# Designing a minibinder for a Clytia protein

The target is the cnidarian restricted protein from Clytia hemisphaerica.

Target sequence: MILPVLSPEYRLDYNLQIHSIDTGDWCKYIVATNYNKETGNFDYFVPSLGMRSFSKDLEFVTTFNRQDKHFFYHPVQMGVKYHIRIQQTYTGNGSYQYTVFMDGVKIHTALNNNAQQFHNLHVYMTRSIDSPCNATVSKFKITNFL

Starting binder: RRPVVRFKPQLEPGDDYIPQITMTVTIERNDDGTGIATYEIAVYADVNGELPEPPATLTFTVDLDEDLRPVEGEALTIELDDDGTLTVTFN

Structure prediction before any mutation:
Amino acid sequence: MILPVLSPEYRLDYNLQIHSIDTGDWCKYIVATNYNKETGNFDYFVPSLGMRSFSKDLEFVTTFNRQDKHFFYHPVQMGVKYHIRIQQTYTGNGSYQYTVFMDGVKIHTALNNNAQQFHNLHVYMTRSIDSPCNATVSKFKITNFL
Amino acid sequence: RRPVVRFKPQLEPGDDYIPQITMTVTIERNDDGTGIATYEIAVYADVNGELPEPPATLTFTVDLDEDLRPVEGEALTIELDDDGTLTVTFN
């Protein structure tokens, strides 16, 4: 899926259910990126959501600016369906609050002093080029506050 | 009123479906220094590397203040349903 814009003030909603992860896998369940076809690389993520097989922690990655990536981890259970909300809201003085909810519970928050507008994002769901993953993503919704 | 466009793909098993959304914004100033932004949204499908279908379009305007900022809080929502249906809503 190709999105024209991600506003610095946004809300992203989806359901995630991870059925299994094979030993040695690094799964990406949702990736929104500026995939560079010339290099075959992803330059930045807004967001990236994945898991490495050695832990059952969900890895949340986002880019505050192109040189400033923000990471955090949250444990999950295989086979359980979660609703995930990621939002970034303006707090004044050029600052934005990045907040993540799981099933309506705030699991993480951080201040983003480098919020940017992103353009022409390629969204991939459970179909990474390198690691097909046994998970279901559903009810994807993004809101851009203009 | 709530401008909405829905695009429902006609898919067969094994189809390579890439939904695409484009946006163009044109800004005009009024004589009093306020403005109007016109948004044009196009929704279409890349199915098996083809772009044969005419895009579904949504057009709306936003009133701007003298600093060219929206007068009211407004949002653009994009939804992808499990059957591949895209819904674009302006609020």

All structures and binding effects described here are predicted by computation, not measured in a laboratory.

## 1. I18L

Each mutant is built from and compared with the template, the best design so far. Binder I18, in strand 2, only grazes target M1 and I2. Would swapping in I18L be an upgrade for binding?

Prediction: No, more of a wash. L18 rests against target M1, but exchanging such similar side chains seems to matter little here. The starting binder remains the template.

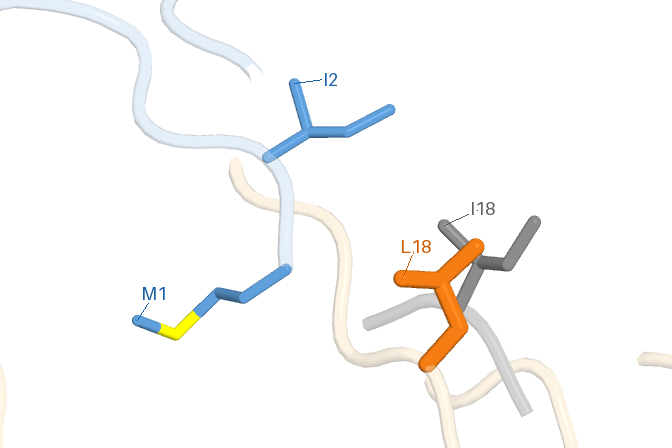
I18L beside target M1 and I2, with the old side chain gray, the new one orange and target residues blue. Dashes in these pictures mark polar contacts in a single prediction; the text counts only contacts that most of the models share.

## 2. E74K

Binder E74, in a loop, forms a backbone hydrogen bond with target L146. Is this binder improved by E74K?

Prediction: It appears so, and E74K enters the template. K74 makes the same backbone bond, so the contacts do not explain the gain. Positive charge may suit the surroundings of L146, which ends the modelled target chain with a carboxylate.

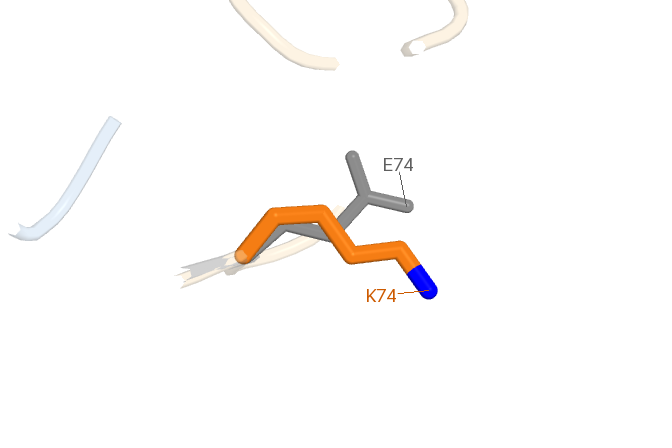
E74K, with no target residue near enough to be drawn.

## 3. P19S+I21V+E79Q

Binder P19 and I21 both hydrogen-bond to target I2, backbone to backbone, and lie against target M1 and P4 respectively. Binder E79, in strand 5, touches target K141. Assess whether P19S+I21V+E79Q damages binding.

Prediction: It does, severely. The mutant has no reliable placement on the target. Reduced nonpolar surface in strand 2 could be responsible, but the changes cannot be judged separately.

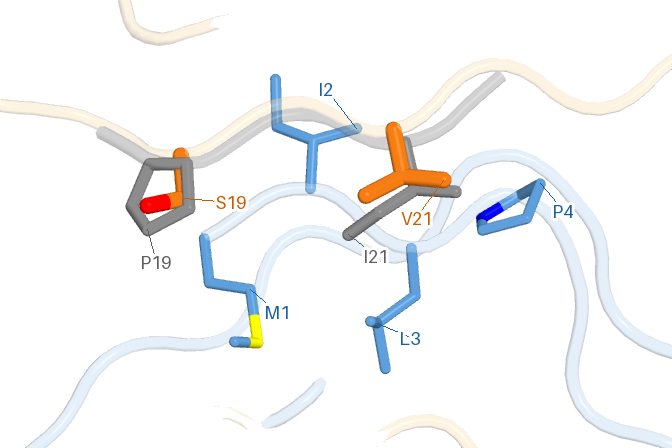
P19S and I21V near target M1, I2, L3 and P4, with the mutant laid onto the template's pose.

## 4. L86G

Binder L86, in strand 6, makes only glancing contact with target M1. Does L86G sacrifice binding strength?

Prediction: Yes, strength is sacrificed. G86 has no lasting target contact, binder L80 leaves target M1, and binder D82 loses its hydrogen bond to the backbone of target K139. The leucine probably braces its neighbors, which glycine cannot do.

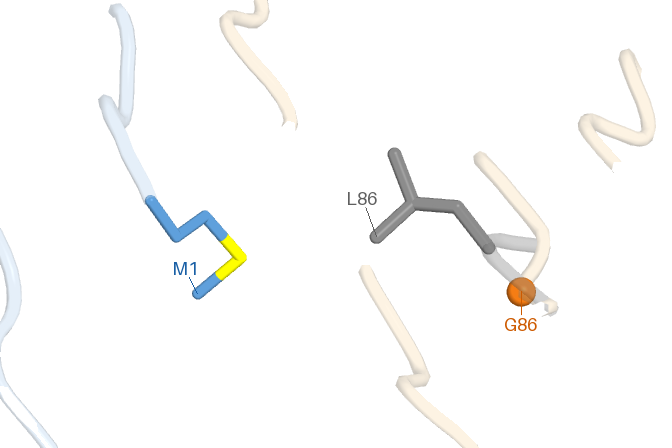
L86G near target M1.

## 5. P19Y

Binder P19 lies against target M1 and shares a backbone hydrogen bond with target I2. Suppose someone swaps in P19Y. Would that be an upgrade?

Prediction: No, binding is about level, and the template keeps proline. Y19 preserves both interactions, while binder I18 settles against target I2. The backbone bond evidently needs no proline to hold it in place.

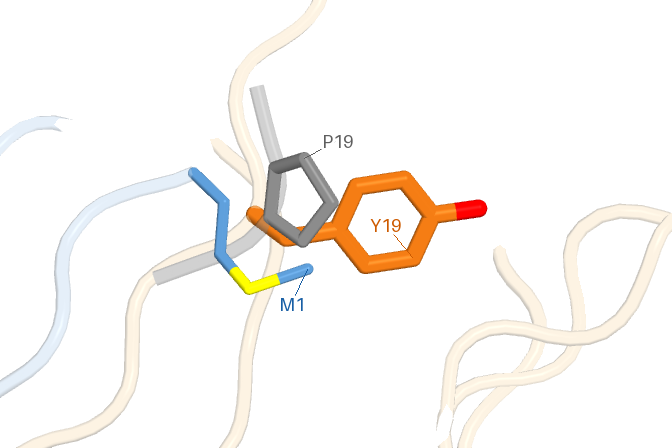
P19Y beside target M1.

## 6. I21T+L80F

Binder I21 touches target P4 and pairs its backbone with target I2. Binder L80, in strand 5, touches target M1 and pairs with target F140. Is the binder improved by I21T+L80F?

Prediction: It appears not; binding worsens sharply. Both backbone pairings survive. T21 adds a hydrogen bond to the target I2 backbone but loses P4, and F80 trades target M1 for packing against F140. The added bond may be poor compensation for disturbed nonpolar packing, though neither change is isolated here.

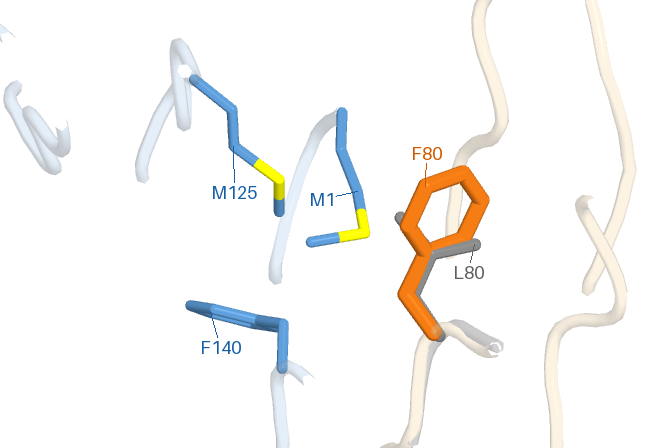
L80F among target M1, M125 and F140.

## 7. M23F+P70I+E79Y

Binder M23, in strand 2, covers target P4 and V5. The binder's loop residue P70 meets target L146, and its E79 meets target K141. Assess whether M23F+P70I+E79Y harms binding.

Prediction: It does; binding suffers greatly, and no dependable bound arrangement emerges. Bulkier rings might crowd the interface, or the loop might need its rigid proline. This mutant cannot distinguish these possibilities.

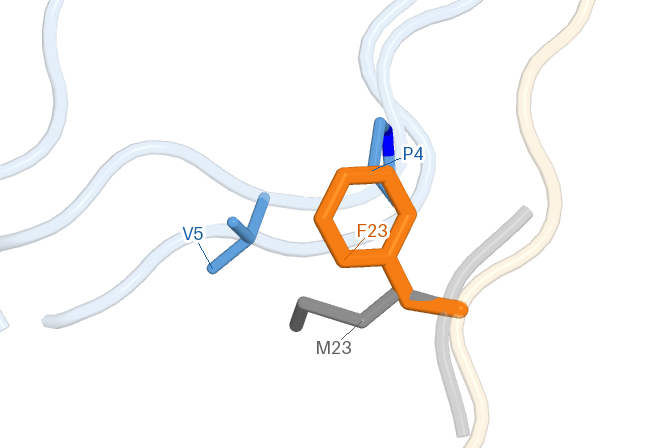
M23F near target P4 and V5, with the mutant overlaid on the template's pose.

## 8. Q20E+L80M

Binder Q20 leans on target I2, while binder L80 contacts target M1 and the backbone of F140. Does Q20E+L80M cost binding strength?

Prediction: No, strength is preserved, but the template stays as it is. E20 and M80 keep those contacts. Binder I21 gains target M1, while binder D82 loses its bond to target K139. Flexible, nonpolar methionine plausibly fills much the same space as leucine.

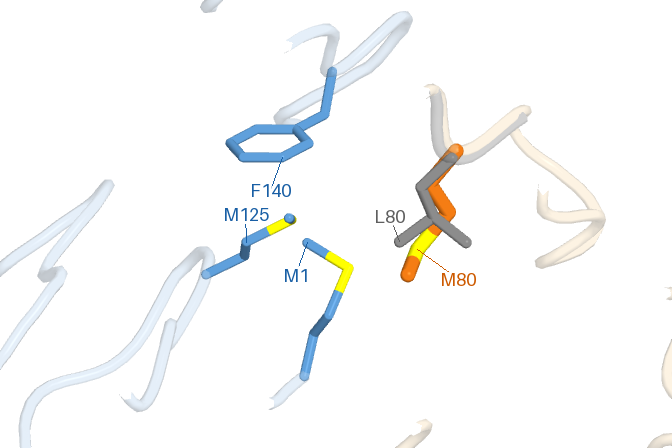
L80M among target M1, M125 and F140.

## 9. L76E+D82E+L86F

Binder L76, in strand 5, pairs its backbone with target N144. The binder's loop residue D82 bonds to the backbone of target K139, and its L86 brushes target M1. Would introducing L76E+D82E+L86F be an upgrade?

Prediction: No, a major downgrade, leaving the binder's position uncertain. A charge at 76 may be unwelcome near the target's leucines, but the longer acid at 82 or the ring at 86 could also be at fault.

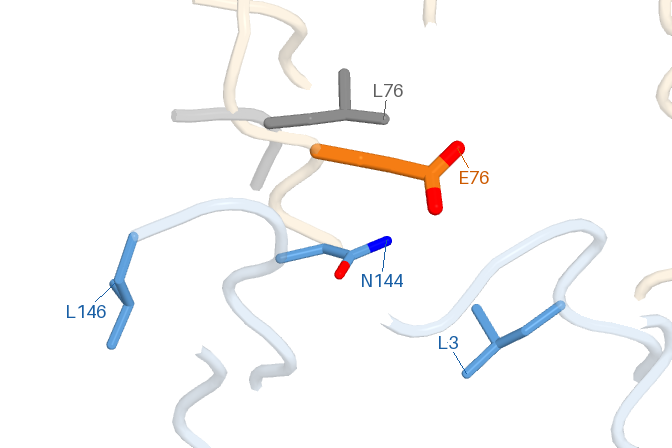
L76E near target L3, N144 and L146.

## 10. I21V+K74I+I78K

Binder I21 and K74 make backbone bonds with target I2 and L146 respectively, and I21 also touches target P4. Binder I78, in strand 5, nestles against target L3 and I142 and pairs with the I142 backbone. Is the binder improved by I21V+K74I+I78K?

Prediction: It appears not; binding weakens and the binder docks differently. V21 now packs and pairs with target L146, K78 bonds to that residue's backbone, and I74 skims target M1 and P4. Placing lysine in a nonpolar patch may disfavor the original arrangement, although the other changes could contribute.

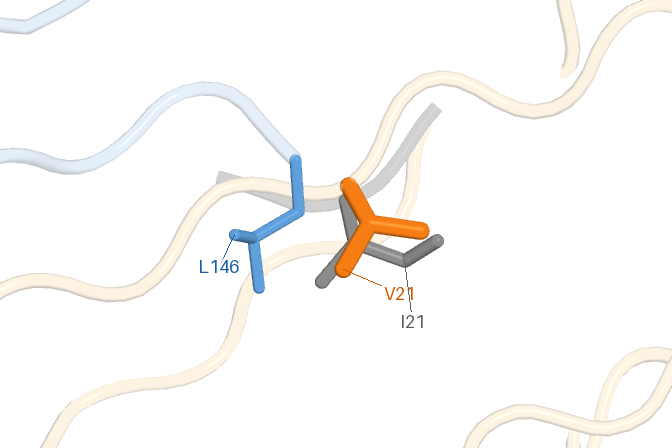
I21V beside target L146, with the template laid onto the mutant's pose.

## 11. T77L

Binder T77, in strand 5, touches target K141 and hydrogen-bonds to target T143. Assess whether T77L damages binding.

Prediction: It does; binding suffers. L77 rests on target T143, without the hydrogen bond or the K141 contact. Threonine probably fits better because it is compact, favors strands and offers a hydroxyl to polar neighbors.

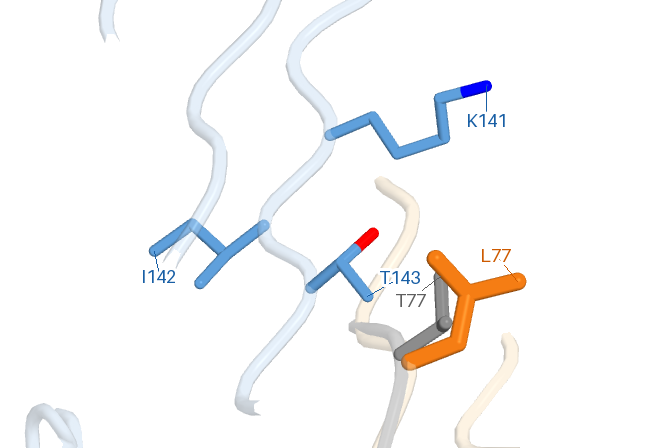
T77L facing target K141, I142 and T143.

## 12. Q20E+K74Y+A75G

Binder Q20 touches target I2, binder K74 bonds to the target L146 backbone, and binder A75, in strand 5, sits against target F145. Does Q20E+K74Y+A75G sacrifice binding strength?

Prediction: Yes, strength is lost. E20 and Y74 retain their contacts, but G75 only brushes target N144 and F145. Since Q20E is tolerated in mutant 8, the likelier causes are the missing charge at 74 or the missing methyl group and looser backbone at 75.

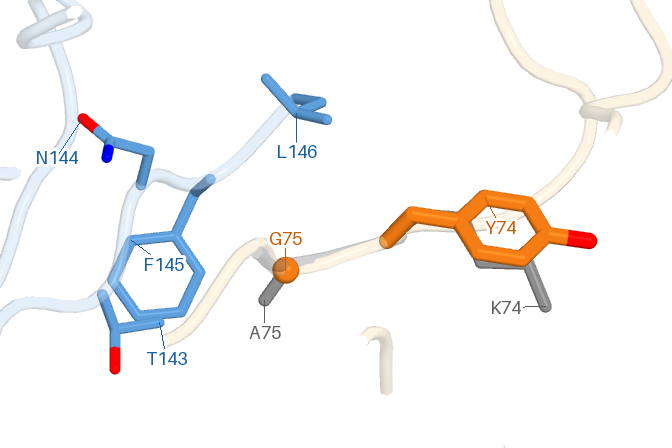
K74Y and A75G alongside target T143, N144, F145 and L146.

## 13. D16N+L80F

Binder D16 lies in a loop with no persistent target contact. Binder L80 touches target M1 and pairs with target F140. Suppose D16N+L80F is swapped in. Is that an upgrade?

Prediction: No, a downgrade. N16 also stays clear of the target, while F80 keeps the backbone bond and shifts its packing from target M1 to F140. That makes position 80 the likelier cause, without proving it.

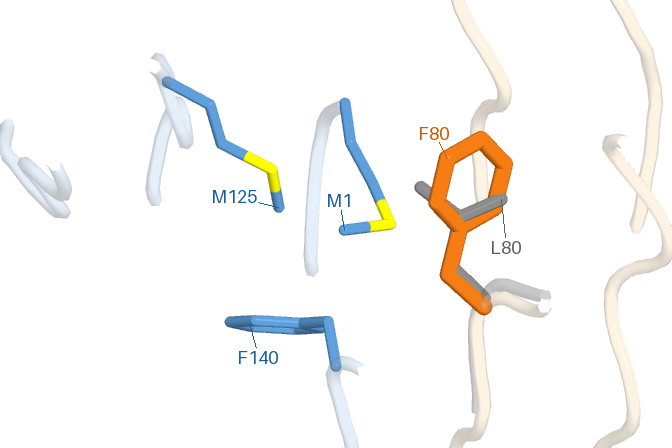
L80F with target M1, M125 and F140.

## 14. L80F

Binder L80, with its contact to target M1 and backbone bond to target F140, now changes alone. Is the binder improved by L80F?

Prediction: It appears not; binding worsens. F80 touches both target M1 and F140 and keeps the bond, so lost contacts are not the explanation. A rigid ring may fit poorly where leucine and methionine are accommodated. This change could account for mutant 13, while the steeper fall of mutant 6 suggests that I21T adds harm.

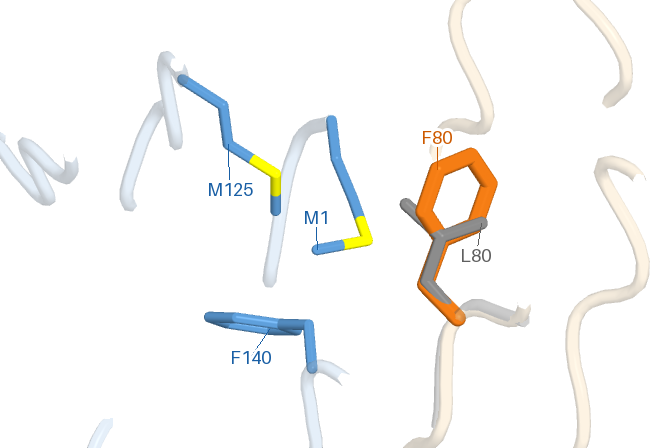
L80F next to target M1, M125 and F140.

## 15. M23K

Binder M23 lies across target P4 and V5. Assess whether M23K impairs binding.

Prediction: It does; binding declines. K23 still reaches both residues. Binder I21 gains target M1 and binder K74 packs against target L146, but binder I78 loses target L3. A full charge beside nonpolar P4 and V5 may be costly even when contact persists.

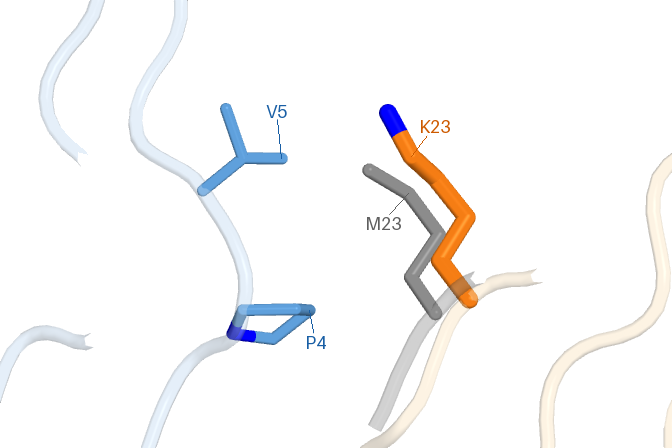
M23K beside target P4 and V5.

## 16. G73R+L76I

Binder G73, in a loop, has no stable target contact, and binder L76 pairs its backbone with target N144. Does G73R+L76I sacrifice binding strength?

Prediction: No, strength improves, and both changes join E74K in the template. R73 forms a salt bridge with target E9 and lies against target F145. I76 keeps the backbone bond and adds packing with target L146. Charge pairing and a branched, strand-favoring side chain could each help, but their shares are unknown.

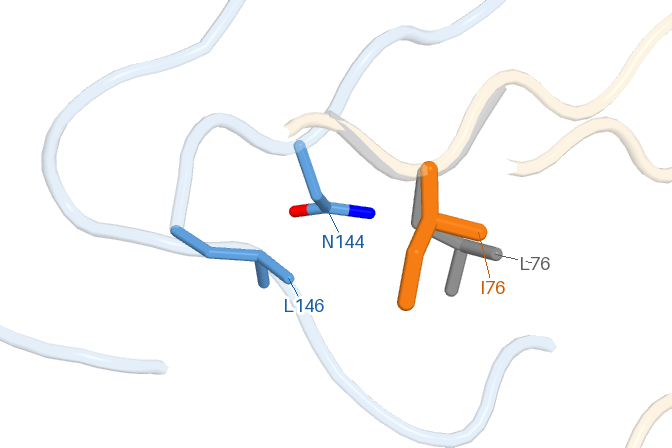
L76I beside target N144 and L146.

## 17. E79Y

Binder E79 rests against target K141. Would swapping in E79Y be an upgrade for binding?

Prediction: No, more of a wash, so E79 stays. Y79 lies against target K139 and K141, and its broader contact may offset the loss of negative charge near these lysines. This tolerance points toward M23F or P70I as the trouble in mutant 7, although the template differs.

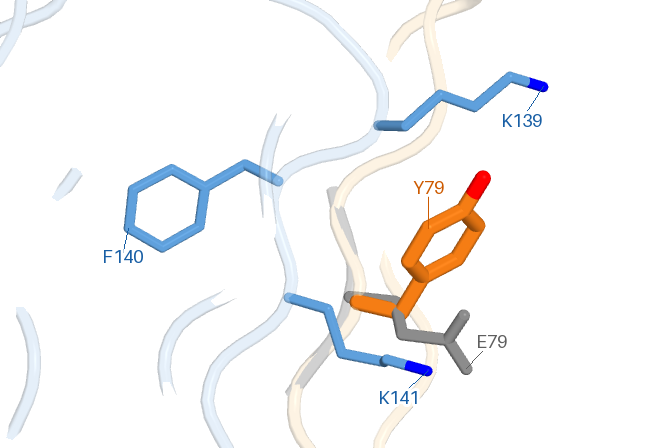
E79Y facing target K139, F140 and K141.

## 18. P19Y+Q20K+M23Q

Along binder strand 2, P19 touches target M1 and pairs with target I2, Q20 touches I2, and M23 covers target P4 and V5. Is the binder improved by P19Y+Q20K+M23Q?

Prediction: It appears so, and all three changes are kept. Y19 and K20 preserve the earlier contacts, Q23 touches only target P4, and binder T77 loses its hydrogen bond to target T143. These contacts do not explain the gain. P19Y alone is neutral on an earlier template, so the benefit may come from the other changes or the combination.

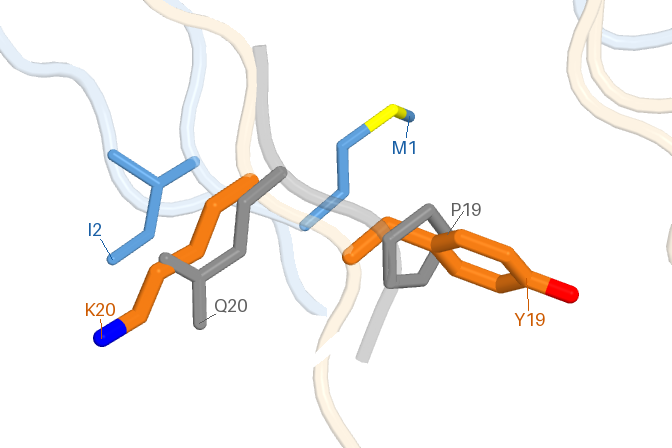
P19Y and Q20K beside target M1 and I2.

## The resulting design

The best design overall carries P19Y+Q20K+M23Q+G73R+E74K+L76I. It is predicted to bind far better than the starting binder, with a confidently modelled interface.

Final sequence: RRPVVRFKPQLEPGDDYIYKITQTVTIERNDDGTGIATYEIAVYADVNGELPEPPATLTFTVDLDEDLRPVERKAITIELDDDGTLTVTFN

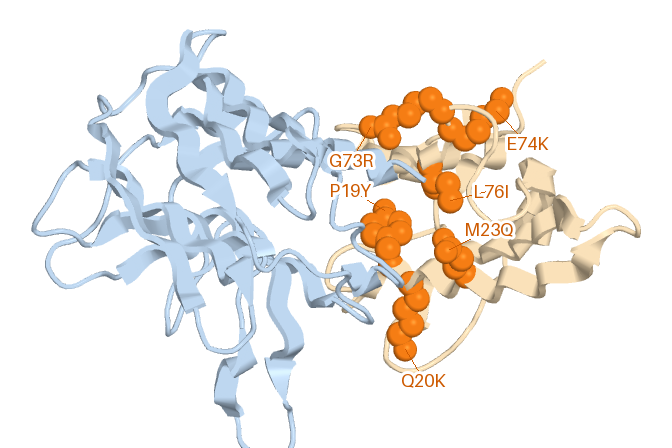
The final complex, with the target pale blue, the binder pale orange and side chains that differ from the start shown as orange spheres.

## What this target wants

The predictions favor a binder that pairs its backbone with both ends of the target chain. Binder positions 19 and 21 bond to target I2, while 74, 76, 78 and 80 bond to target L146, N144, I142 and F140 respectively.

Around those bonds, the favored binder has nonpolar side chains: isoleucine at 21, 76 and 78, alanine at 75, leucine or methionine at 80, and a supporting leucine at 86. Its Y39 and P70 flank target L146, and threonine suits position 77. Positive charge appears useful in the loop, with lysine at 74 and arginine at 73 reaching target E9, although the arginine is only tested together with L76I. Binder positions 18, 19, 20 and 79 allow some variety, and 23 accepts methionine or, in the final combination, uncharged glutamine.

The single changes that the predictions disfavor are M23K, T77L, L80F and L86G. Evidence from combined changes also cautions against smaller residues at 21 and 75 and charged ones at 76 and 78.